# Editing an antibody Fv against the phosphocarrier protein HPr

A leucine projecting from a helix of the phosphocarrier protein HPr, from Eubacteriales, sits where the VH and VL domains of the starting antibody meet. Other aliphatic residues surround it, and a more polar strand runs alongside. None of these binders has been made or assayed, and all structures and binding effects are computed.

Target sequence: MTIERQVKLEKLTQVCDFVNLASKYSCDVKVKSNDHVVDGKSILGILTLSLWKPVTVSASGEDAEEFVAQLEPFRPQ

Starting Fv: VH: EVQLQESGPGLVKPSQSLSLTCTVTGYSITSGDLWNWLRQLPGNKLEWMGYITSEGLTMYNPSLKRRISITRDTSKNQFFLQLNSVTTEDTATYYCARYVVYGGSLMAYWGQGTSVTVSS VL: DIQMTQTTSSLSASLGDRVTISCRASQDISYNLNWYQQKPDGTVKLLIYYATNLRSGVPSRFSGSGSGTDYSLTISNLDQDDIATYFCQQTYSDPLTFGGGTKLEIK

Predicted starting complex, target first:
Amino acid sequence: MTIERQVKLEKLTQVCDFVNLASKYSCDVKVKSNDHVVDGKSILGILTLSLWKPVTVSASGEDAEEFVAQLEPFRPQ
Amino acid sequence: EVQLQESGPGLVKPSQSLSLTCTVTGYSITSGDLWNWLRQLPGNKLEWMGYITSEGLTMYNPSLKRRISITRDTSKNQFFLQLNSVTTEDTATYYCARYVVYGGSLMAYWGQGTSVTVSS
Amino acid sequence: DIQMTQTTSSLSASLGDRVTISCRASQDISYNLNWYQQKPDGTVKLLIYYATNLRSGVPSRFSGSGSGTDYSLTISNLDQDDIATYFCQQTYSDPLTFGGGTKLEIK
């Protein structure tokens, strides 16, 4: 099952925090913006995205629900 | 125009530390972007080593994490590589590079490269 | 780590030719691939980002294509200035990794 959420990753510290969080989980995490999709566990990959607006996080795997539950600090405002 | 220039000793003995400087002109390393070190090992093997951000945070390739340190001197607009406990397998051409994130562009500006040999 | 493979290490061609350089990833990288040109003096320049997008200032005779695990750089109307080694790099997953390079020579 794949779960999607919108997140805001405007600052480098937010990207680092997100990657650290995602790396604790075994699920497959992808981040996309427009037509660009990258590994959500790759800082340099995420930085190639247009981060000035919210991006889509996609999680699939056994612990995807647990991971997504931790995304509140990254919700768009 | 932004330019990056690597400098440092071309020869380092095994078990010592390799220290390199990247001097940046035309753009402040505190104004944005990611400030990277890469190397090209024998056989055209390019390896991303790590970066320091415009805010001073560092990220390292896990393969080097215990040996690598990237630092900076913002007053001189320079950033530095230190690689500890080197062996002959660290013989390479070392590059510094500015990562620019505009519309999916990952790397735009590489330095000229500096050759480092690790030998007794 | 995602392994990037350029099976052709060296390629000879004539001026005016059209050449294609291949790059294969060990897993799907969803177009997250850059192409670089390294001149004989060691200078490295970005040519293509996100598999198909030309960097500003790069001649239109360079083009990128591919998807999934298989990507290609095509150089049309080969010019003397194109003598270089060409590298692919995946930007999908940490650590970012490079192919082994393809050296282009004029015969």
């Amino acid at each position: 099952m794949t779960i999607e959420r919108q997140v805001k990753l405007e600052k480098l510290t937010q990207v680092c925090d997100f990657v650290n969080l995602a790396s604790k989980y075994s699920c497959d995490v992808k981040v996309k913006s427009n037509d660009h999709v990258v590994d959500g566990k790759s800082i340099l990959g995420i930085l190639t995205l247009s981060l000035w607006k919210p991006v889509t996080v996609s999680a699939s795997g056994e612990d995807a629900e647990e991971f997504v539950a931790q995304l509140e600090p990254f919700r768009p405002q | 125009e932004v330019q990056l220039q690597e400098s440092g000793p071309g020869l380092v003995k095994p078990s010592q530390s390799l220290s390199l400087t990247c001097t940046v002109t035309g753009y402040s390393i505190t104004s944005g972007d990611l400030w990277n070190w890469l190397r090209q090992l024998p056989g055209n093997k390019l390896e991303w080593m790590g970066y320091i951000t415009s805010e001073g945070l560092t990220m390292y390739n896990p393969s080097l994490k215990r040996r690598i340190s990237i630092t900076r001197d913002t007053s001189k607009n320079q950033f530095f590589l230190q690689l500890n406990s080197v062996t002959t397998e660290d013989t390479a051409t070392y590059y510094c590079a500015r990562y620019v994130v505009y519309g999916g562009s990952l790397m735009a500006y590489w330095g000229q490269g500096t050759s480092v040999t690790v030998s007794s | 780590d995602i392994q990037m493979t350029q099976t052709t290490s060296s390629l000879s061609a004539s001026l005016g030719d059209r050449v294609t350089i291949s790059c294969r990833a060990s897993q799907d990288i969803s177009y997250n691939l850059n192409w670089y040109q390294q001149k004989p003096d060691g200078t490295v320049k970005l040519l293509i980002y996100y598999a198909t997008n030309l960097r500003s200032g790069v001649p239109s005779r360079f083009s990128g294509s591919g998807s999934g695990t298989d990507y290609s750089l095509t150089i049309s109307n080969l010019d003397q200035d194109d003598i270089a080694t060409y590298f692919c790099q995946q930007t999908y997953s940490d650590p970012l990794t490079f192919g082994g390079g393809t050296k282009l020579e004029i015969k």

Numbering is sequential along each chain and follows no antibody scheme. Binder residues carry the label VH or VL, and unlabelled residues belong to HPr.

At the outset, VH Trp48, VH Tyr51 and VL Leu96 enclose that leucine, Leu44. CDR-H3 meets Leu47 and Thr48, while the VL loops follow the stretch from Asp35 to Asp39. Each variant is compared with its parent, the best design up to that point.

## VL N32V/Y50Q

The VL N32V/Y50Q variant is predicted to be less able to bind HPr. In the parent, VL Asn32 and VL Tyr50 hydrogen-bond to the backbone of Val37 and Asp35, respectively, and the tyrosine rests against His36. The variant cannot be placed reliably, but losing both the amide and the ring plausibly loosens the hold on the strand.

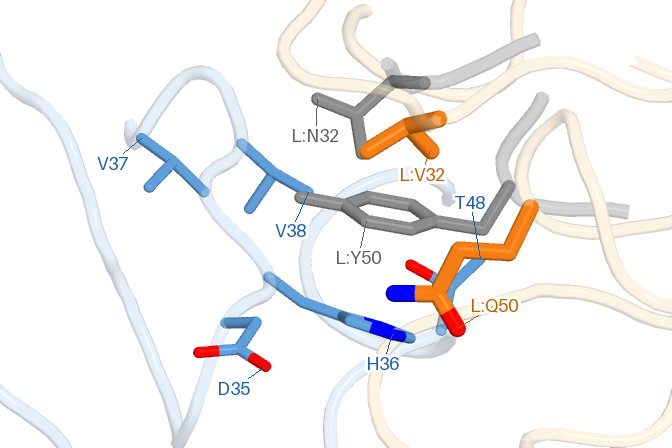
VL N32V/Y50Q is overlaid on the parent's pose near Asp35, His36 and Val37, with old side chains gray, new ones orange and target residues blue. Throughout, dashed lines are the polar contacts of just the one model drawn; the text goes by what most predictions agree on, which may be fewer bonds.

## VH L34D/Y99A

Compared with the parent, VH L34D/Y99A produces looser predicted binding. VH Leu34 grazes Leu12, Leu44 and Leu47, whereas VH Tyr99 has no lasting contact with HPr. The new binding geometry is uncertain. A carboxylate would be costly to bury among leucines, and the alanine may remove support from CDR-H3.

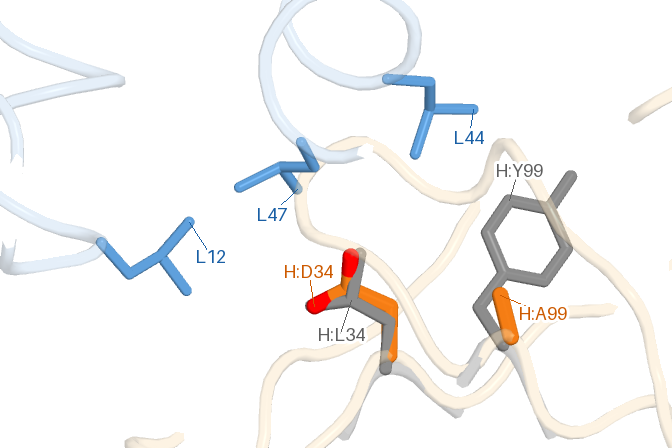
VH L34D/Y99A is overlaid on the parent's pose near Leu12, Leu44 and Leu47.

## VH L34S/VL L96R

Modelling indicates that VH L34S/VL L96R weakens the interface. Both original leucines lie by Leu44, with VL Leu96 making the firmer contact. No dependable arrangement emerges for the variant, although a small hydroxyl and a charged guanidinium group both seem poor partners for this nonpolar surface.

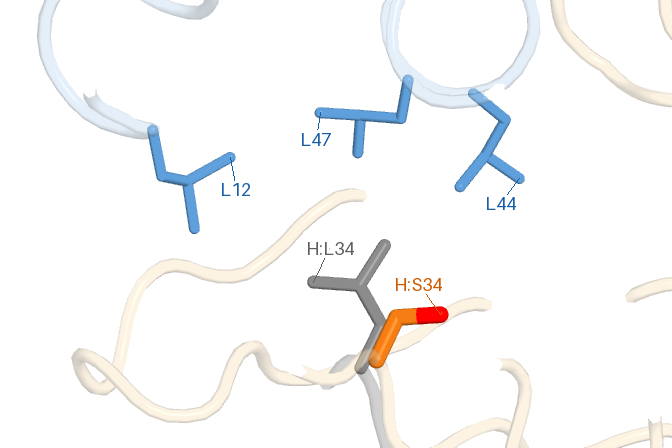
VH L34S is overlaid on the parent's pose beside Leu12, Leu44 and Leu47.

## VL N32Q/Y92F

The computed verdict on VL N32Q/Y92F is that binding worsens. Glutamine keeps the amide with which VL Asn32 bonds to Val37, but its extra length may misplace it. Phenylalanine keeps the ring that VL Tyr92 lays over Val38 and Asp39. With the variant's placement unresolved, neither edit can be singled out.

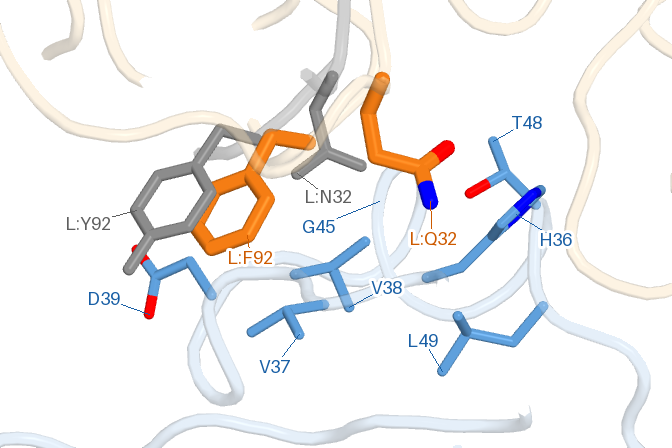
VL N32Q/Y92F is overlaid on the parent's pose along Val37, Val38 and Asp39.

## VL Y50R/S93N

Once VL Y50R/S93N is introduced, the interaction is expected to weaken. The edits replace the ring against His36 and the serine that hydrogen-bonds to Asp39. Both new side chains can donate hydrogen bonds, but their shapes may fit less well. The modelled complex is too uncertain to show this.

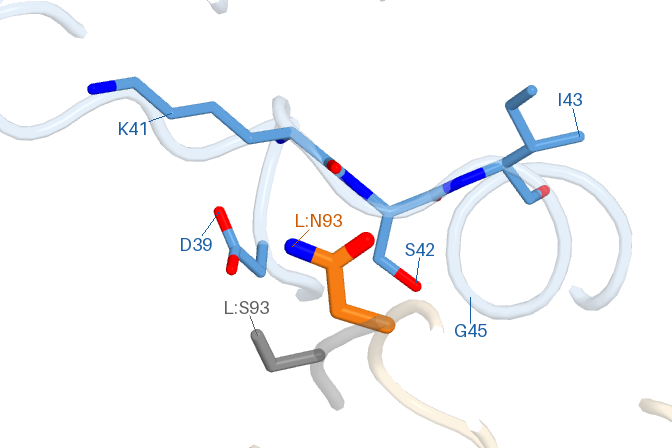
VL S93N is overlaid on the parent's pose near Asp39 and Ser42.

## VH L57G/VL Y50K

The predicted effect of VH L57G/VL Y50K on binding is unfavorable, so the starting design remains the parent. VH Leu57 has no stable contact to lose, while VL Tyr50 engages Asp35 and His36. Again no trustworthy placement results. Every replacement of this tyrosine has accompanied a decline, which suggests that it matters, although it is never edited alone.

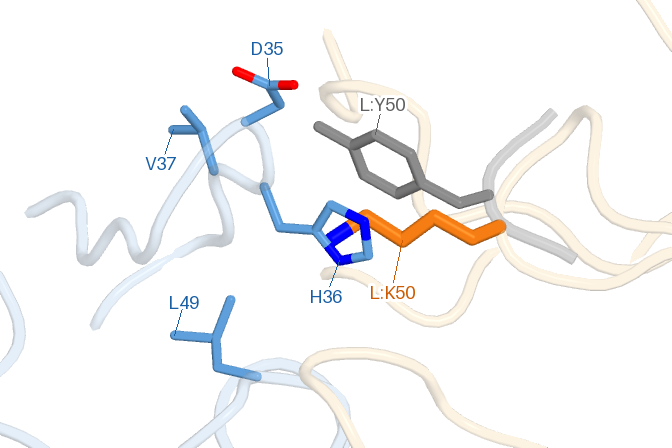
VL Y50K is overlaid on the parent's pose near Asp35 and His36.

## VH L34F/VL D94E

The VH L34F/VL D94E variant is predicted to be far better able to bind HPr, and it becomes the parent. VH Phe34 presses against Leu44 and Leu47, which the leucine only brushed. VL Asp94 bonded to Ser42 through its backbone, whereas VL Glu94 hydrogen-bonds to both Ser42 and the backbone of Leu44.

The ring probably fills spare room, and the extra methylene may let the carboxylate reach the start of the helix, where backbone amides lack partners. The share owed to each edit is unknown. Elsewhere, VH Leu57 meets Ile43, VH Leu106 meets Leu44 and the VH Gly103 backbone bonds to His36, while VH Thr53 leaves Leu12.

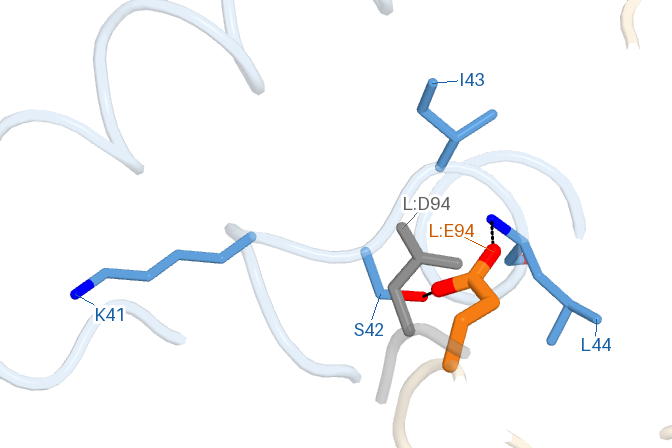
VL D94E is shown with Ser42, Ile43 and Leu44.

## VH T53F/VL Y92F

Relative to the parent, VH T53F/VL Y92F gives tighter modelled binding, and both edits are carried forward. VH Phe53 covers Leu12 and Leu47, where the threonine had no persistent contact. VL Phe92 lies over Val38 and Asp39 just as the tyrosine did, and VH Gly104 regains a backbone hydrogen bond with Thr48. The added hydrophobic cover is the likeliest explanation, though it is not isolated.

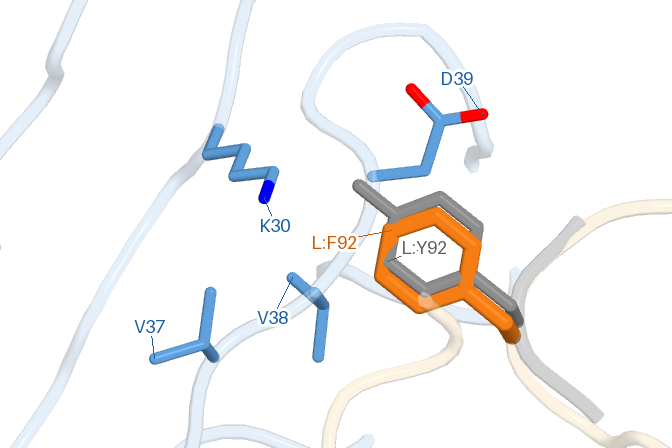
VL Y92F is shown with Val38 and Asp39.

## VH L57M/G104Y

The model indicates that VH L57M/G104Y weakens the interface, and the parent is retained. VH Met57 touches Cys16 instead of Ile43. VH Tyr104 bonds to Asn34 and contacts His36 and Leu49, but gives up the glycine's backbone bond with Thr48. VH Phe53 also loses Leu47, and VH Glu55 loses Leu12. The new peripheral contacts apparently fail to repay the disturbance over the helices.

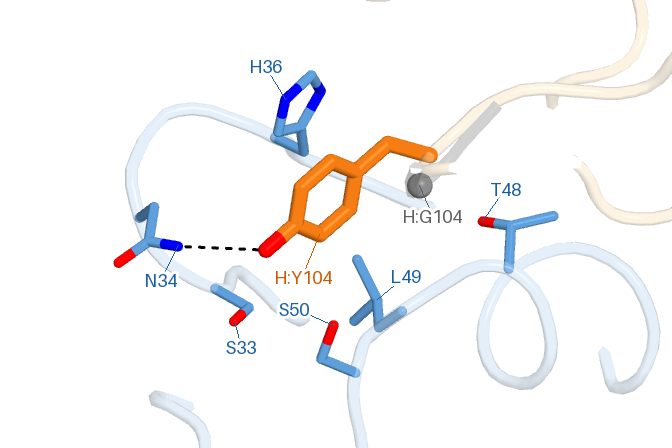
VH G104Y is shown with Asn34, His36, Thr48 and Leu49.

## VL N32M/S93Q

For VL N32M/S93Q, the computed verdict is much worse binding. VL Gln93 preserves the serine's interactions with Asp39, but VL Met32 trades the hydrogen bond to the Val37 backbone for nonpolar contact with Val38. The bond between VH Gly104 and Thr48 also disappears. Together with the valine and glutamine variants, this suggests that VL position 32 needs a short amide.

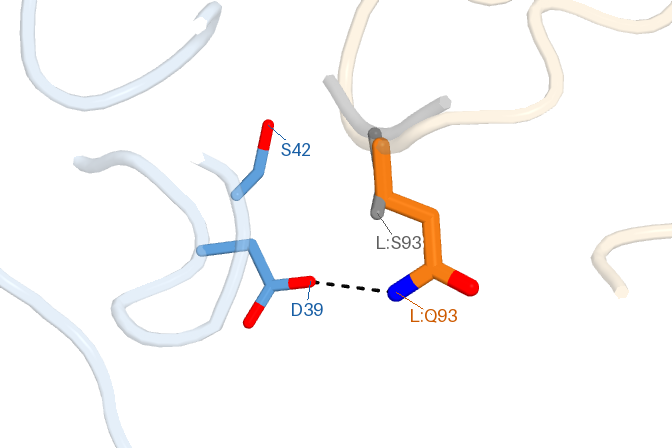
VL S93Q is shown with Asp39 and Ser42.

## VH G103F/VL F92Y

With VH G103F/VL F92Y in place, the predicted interaction strengthens, and this variant becomes the parent. VH Phe103 keeps the glycine's backbone hydrogen bond to His36, and the restored VL Tyr92 still covers Val38 and Asp39. These unchanged contacts do not explain the gain. One possibility is that replacing glycine makes CDR-H3 less flexible.

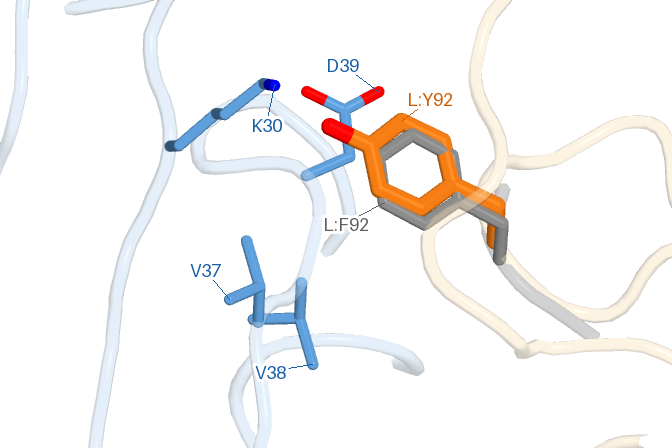
VL F92Y is shown with Val38 and Asp39.

## VH F34L/VL S93G

The expected effect of VH F34L/VL S93G on binding is strongly unfavorable. VH Leu34 only skims Leu44 and loses Leu47, while VL Gly93 has no hydroxyl to offer Asp39. VH Leu57 parts from Ile43, VH Phe103 loses its bond to His36, and a salt bridge between VL Asp28 and Lys30 breaks. Weakening the grip on helix and strand together seems to unsettle the wider interface.

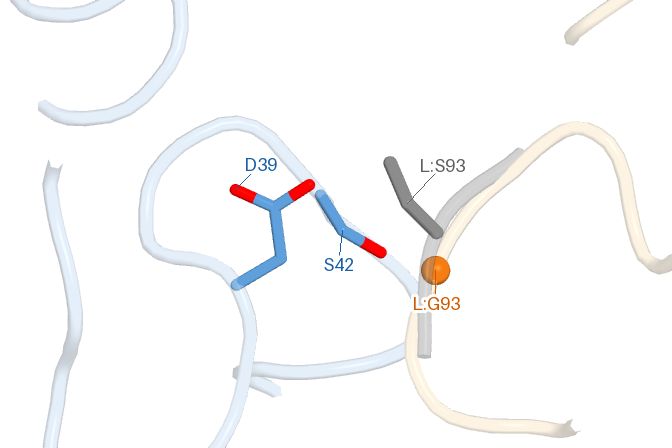
VL S93G is shown with Asp39 and Ser42.

## VL S30Y/Y92F

The VL S30Y/Y92F variant is predicted to bind about as well as the parent, which is kept. Both rings retain their predecessors' strand contacts and also touch Lys30, and VH Leu57 reaches Cys16. These gains may be offset by the loss of the VL Asp28 salt bridge and the VH Gly104 bond with Thr48.

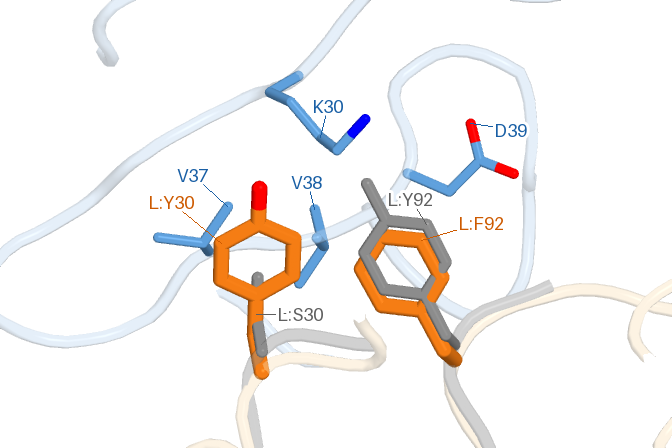
VL S30Y/Y92F is shown with Lys30, Val37, Val38 and Asp39.

## VH F53Y/S105Y

Set against the parent, VH F53Y/S105Y produces roughly equivalent computed binding and is not adopted. VH Tyr53 covers Leu12 and Leu47 as phenylalanine does, suggesting that either ring serves. VH Tyr105 leans on His36, which the serine scarcely reached, without evident benefit.

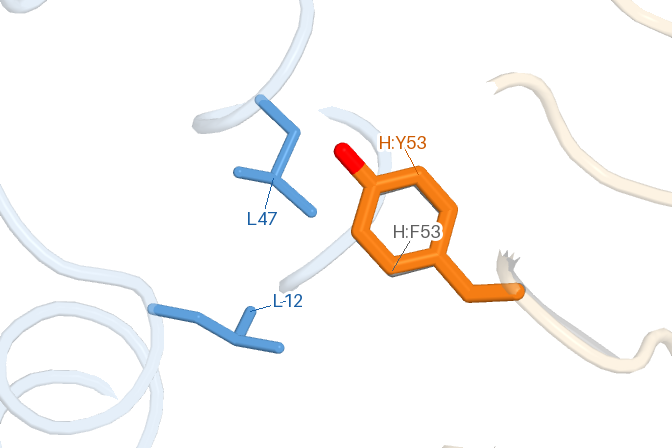
VH F53Y is shown with Leu12 and Leu47.

## VH L106I/VL S30E

According to the model, VH L106I/VL S30E leaves the interface about as strong as before, and the parent stands. VH Ile106 keeps the leucine's contacts with Leu44 and Thr48. VL Glu30 stays against Val37 and forms a salt bridge with Lys30, but VL Asp28 loses its own, so one ion pair appears to replace another. VH Leu57 gains Cys16, while the VH Gly104 bond with Thr48 lapses.

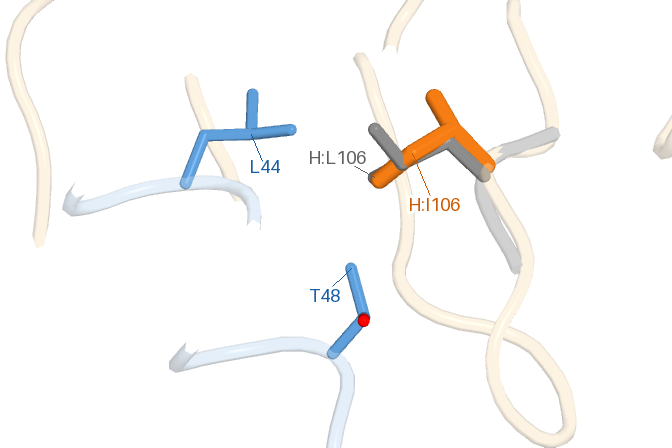
VH L106I is shown with Leu44 and Thr48.

## VH S105Y/VL E94D

The verdict on VH S105Y/VL E94D is a large drop in predicted binding. VL Asp94 loses the glutamate's hydrogen bonds to Ser42 and the Leu44 backbone, and VH Tyr105 finds no consistent partner where the serine had only faint ones. The CDR-H3 backbone bonds to His36 and Thr48 vanish along with the Lys30 salt bridge, although VL Asn32 gains a bond to His36. Because VH S105Y was tolerated in another pairing, the shortened acid is the more probable cause.

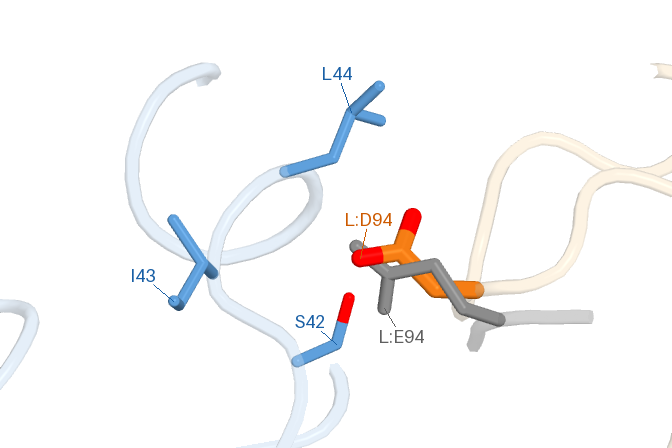
VL E94D is shown with Ser42, Ile43 and Leu44.

## The design carrying VH L34F/T53F/G103F and VL D94E

The best design overall comes from the VH G103F/VL F92Y variant. It differs from the start by VH L34F/T53F/G103F and VL D94E, since VL position 92 has returned to tyrosine. It is predicted to bind far better than the starting Fv, and its interface is modelled with confidence.

Final Fv: VH: EVQLQESGPGLVKPSQSLSLTCTVTGYSITSGDFWNWLRQLPGNKLEWMGYIFSEGLTMYNPSLKRRISITRDTSKNQFFLQLNSVTTEDTATYYCARYVVYFGSLMAYWGQGTSVTVSS VL: DIQMTQTTSSLSASLGDRVTISCRASQDISYNLNWYQQKPDGTVKLLIYYATNLRSGVPSRFSGSGSGTDYSLTISNLDQDDIATYFCQQTYSEPLTFGGGTKLEIK

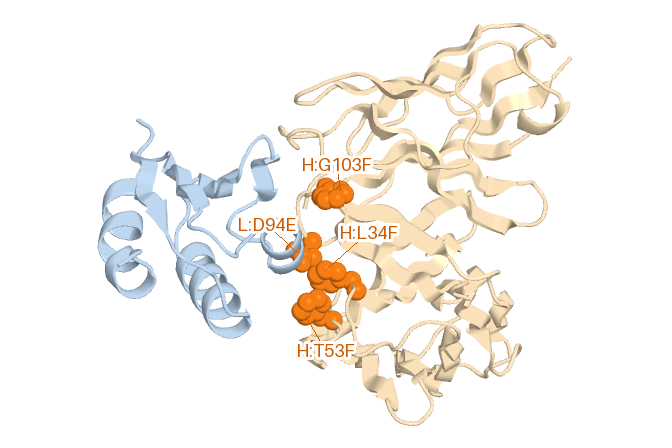
The final complex is shown with HPr pale blue, the Fv pale orange and the side chains that differ from the start as orange spheres.

## What HPr asks of a binder

The predictions favor aromatic cover over Leu12, Leu44 and Leu47: phenylalanine at VH 34 and phenylalanine or tyrosine at VH 53, supported by VH Tyr51 and by leucine or isoleucine at VH 106. At the start of the Leu44 helix they favor glutamate at VL 94, which makes hydrogen bonds that aspartate seems too short to form. Along the strand they prefer small polar side chains, VL Asn32 for the Val37 backbone and VL Ser93 for Asp39, flanked by VL Tyr50 and an aromatic ring at VL 92. In CDR-H3, the favored design pairs VH Phe103 with VH Gly104.

The predictions argue against small or charged residues facing the leucine patch, replacement of VL Asn32 or VL Tyr50, shorter side chains at VL 93 or 94, and a bulky ring at VH 104. Extra contacts from VL 30 or VH 105 bring no evident advantage. Since all edits were made in pairs, each of these preferences remains an inference.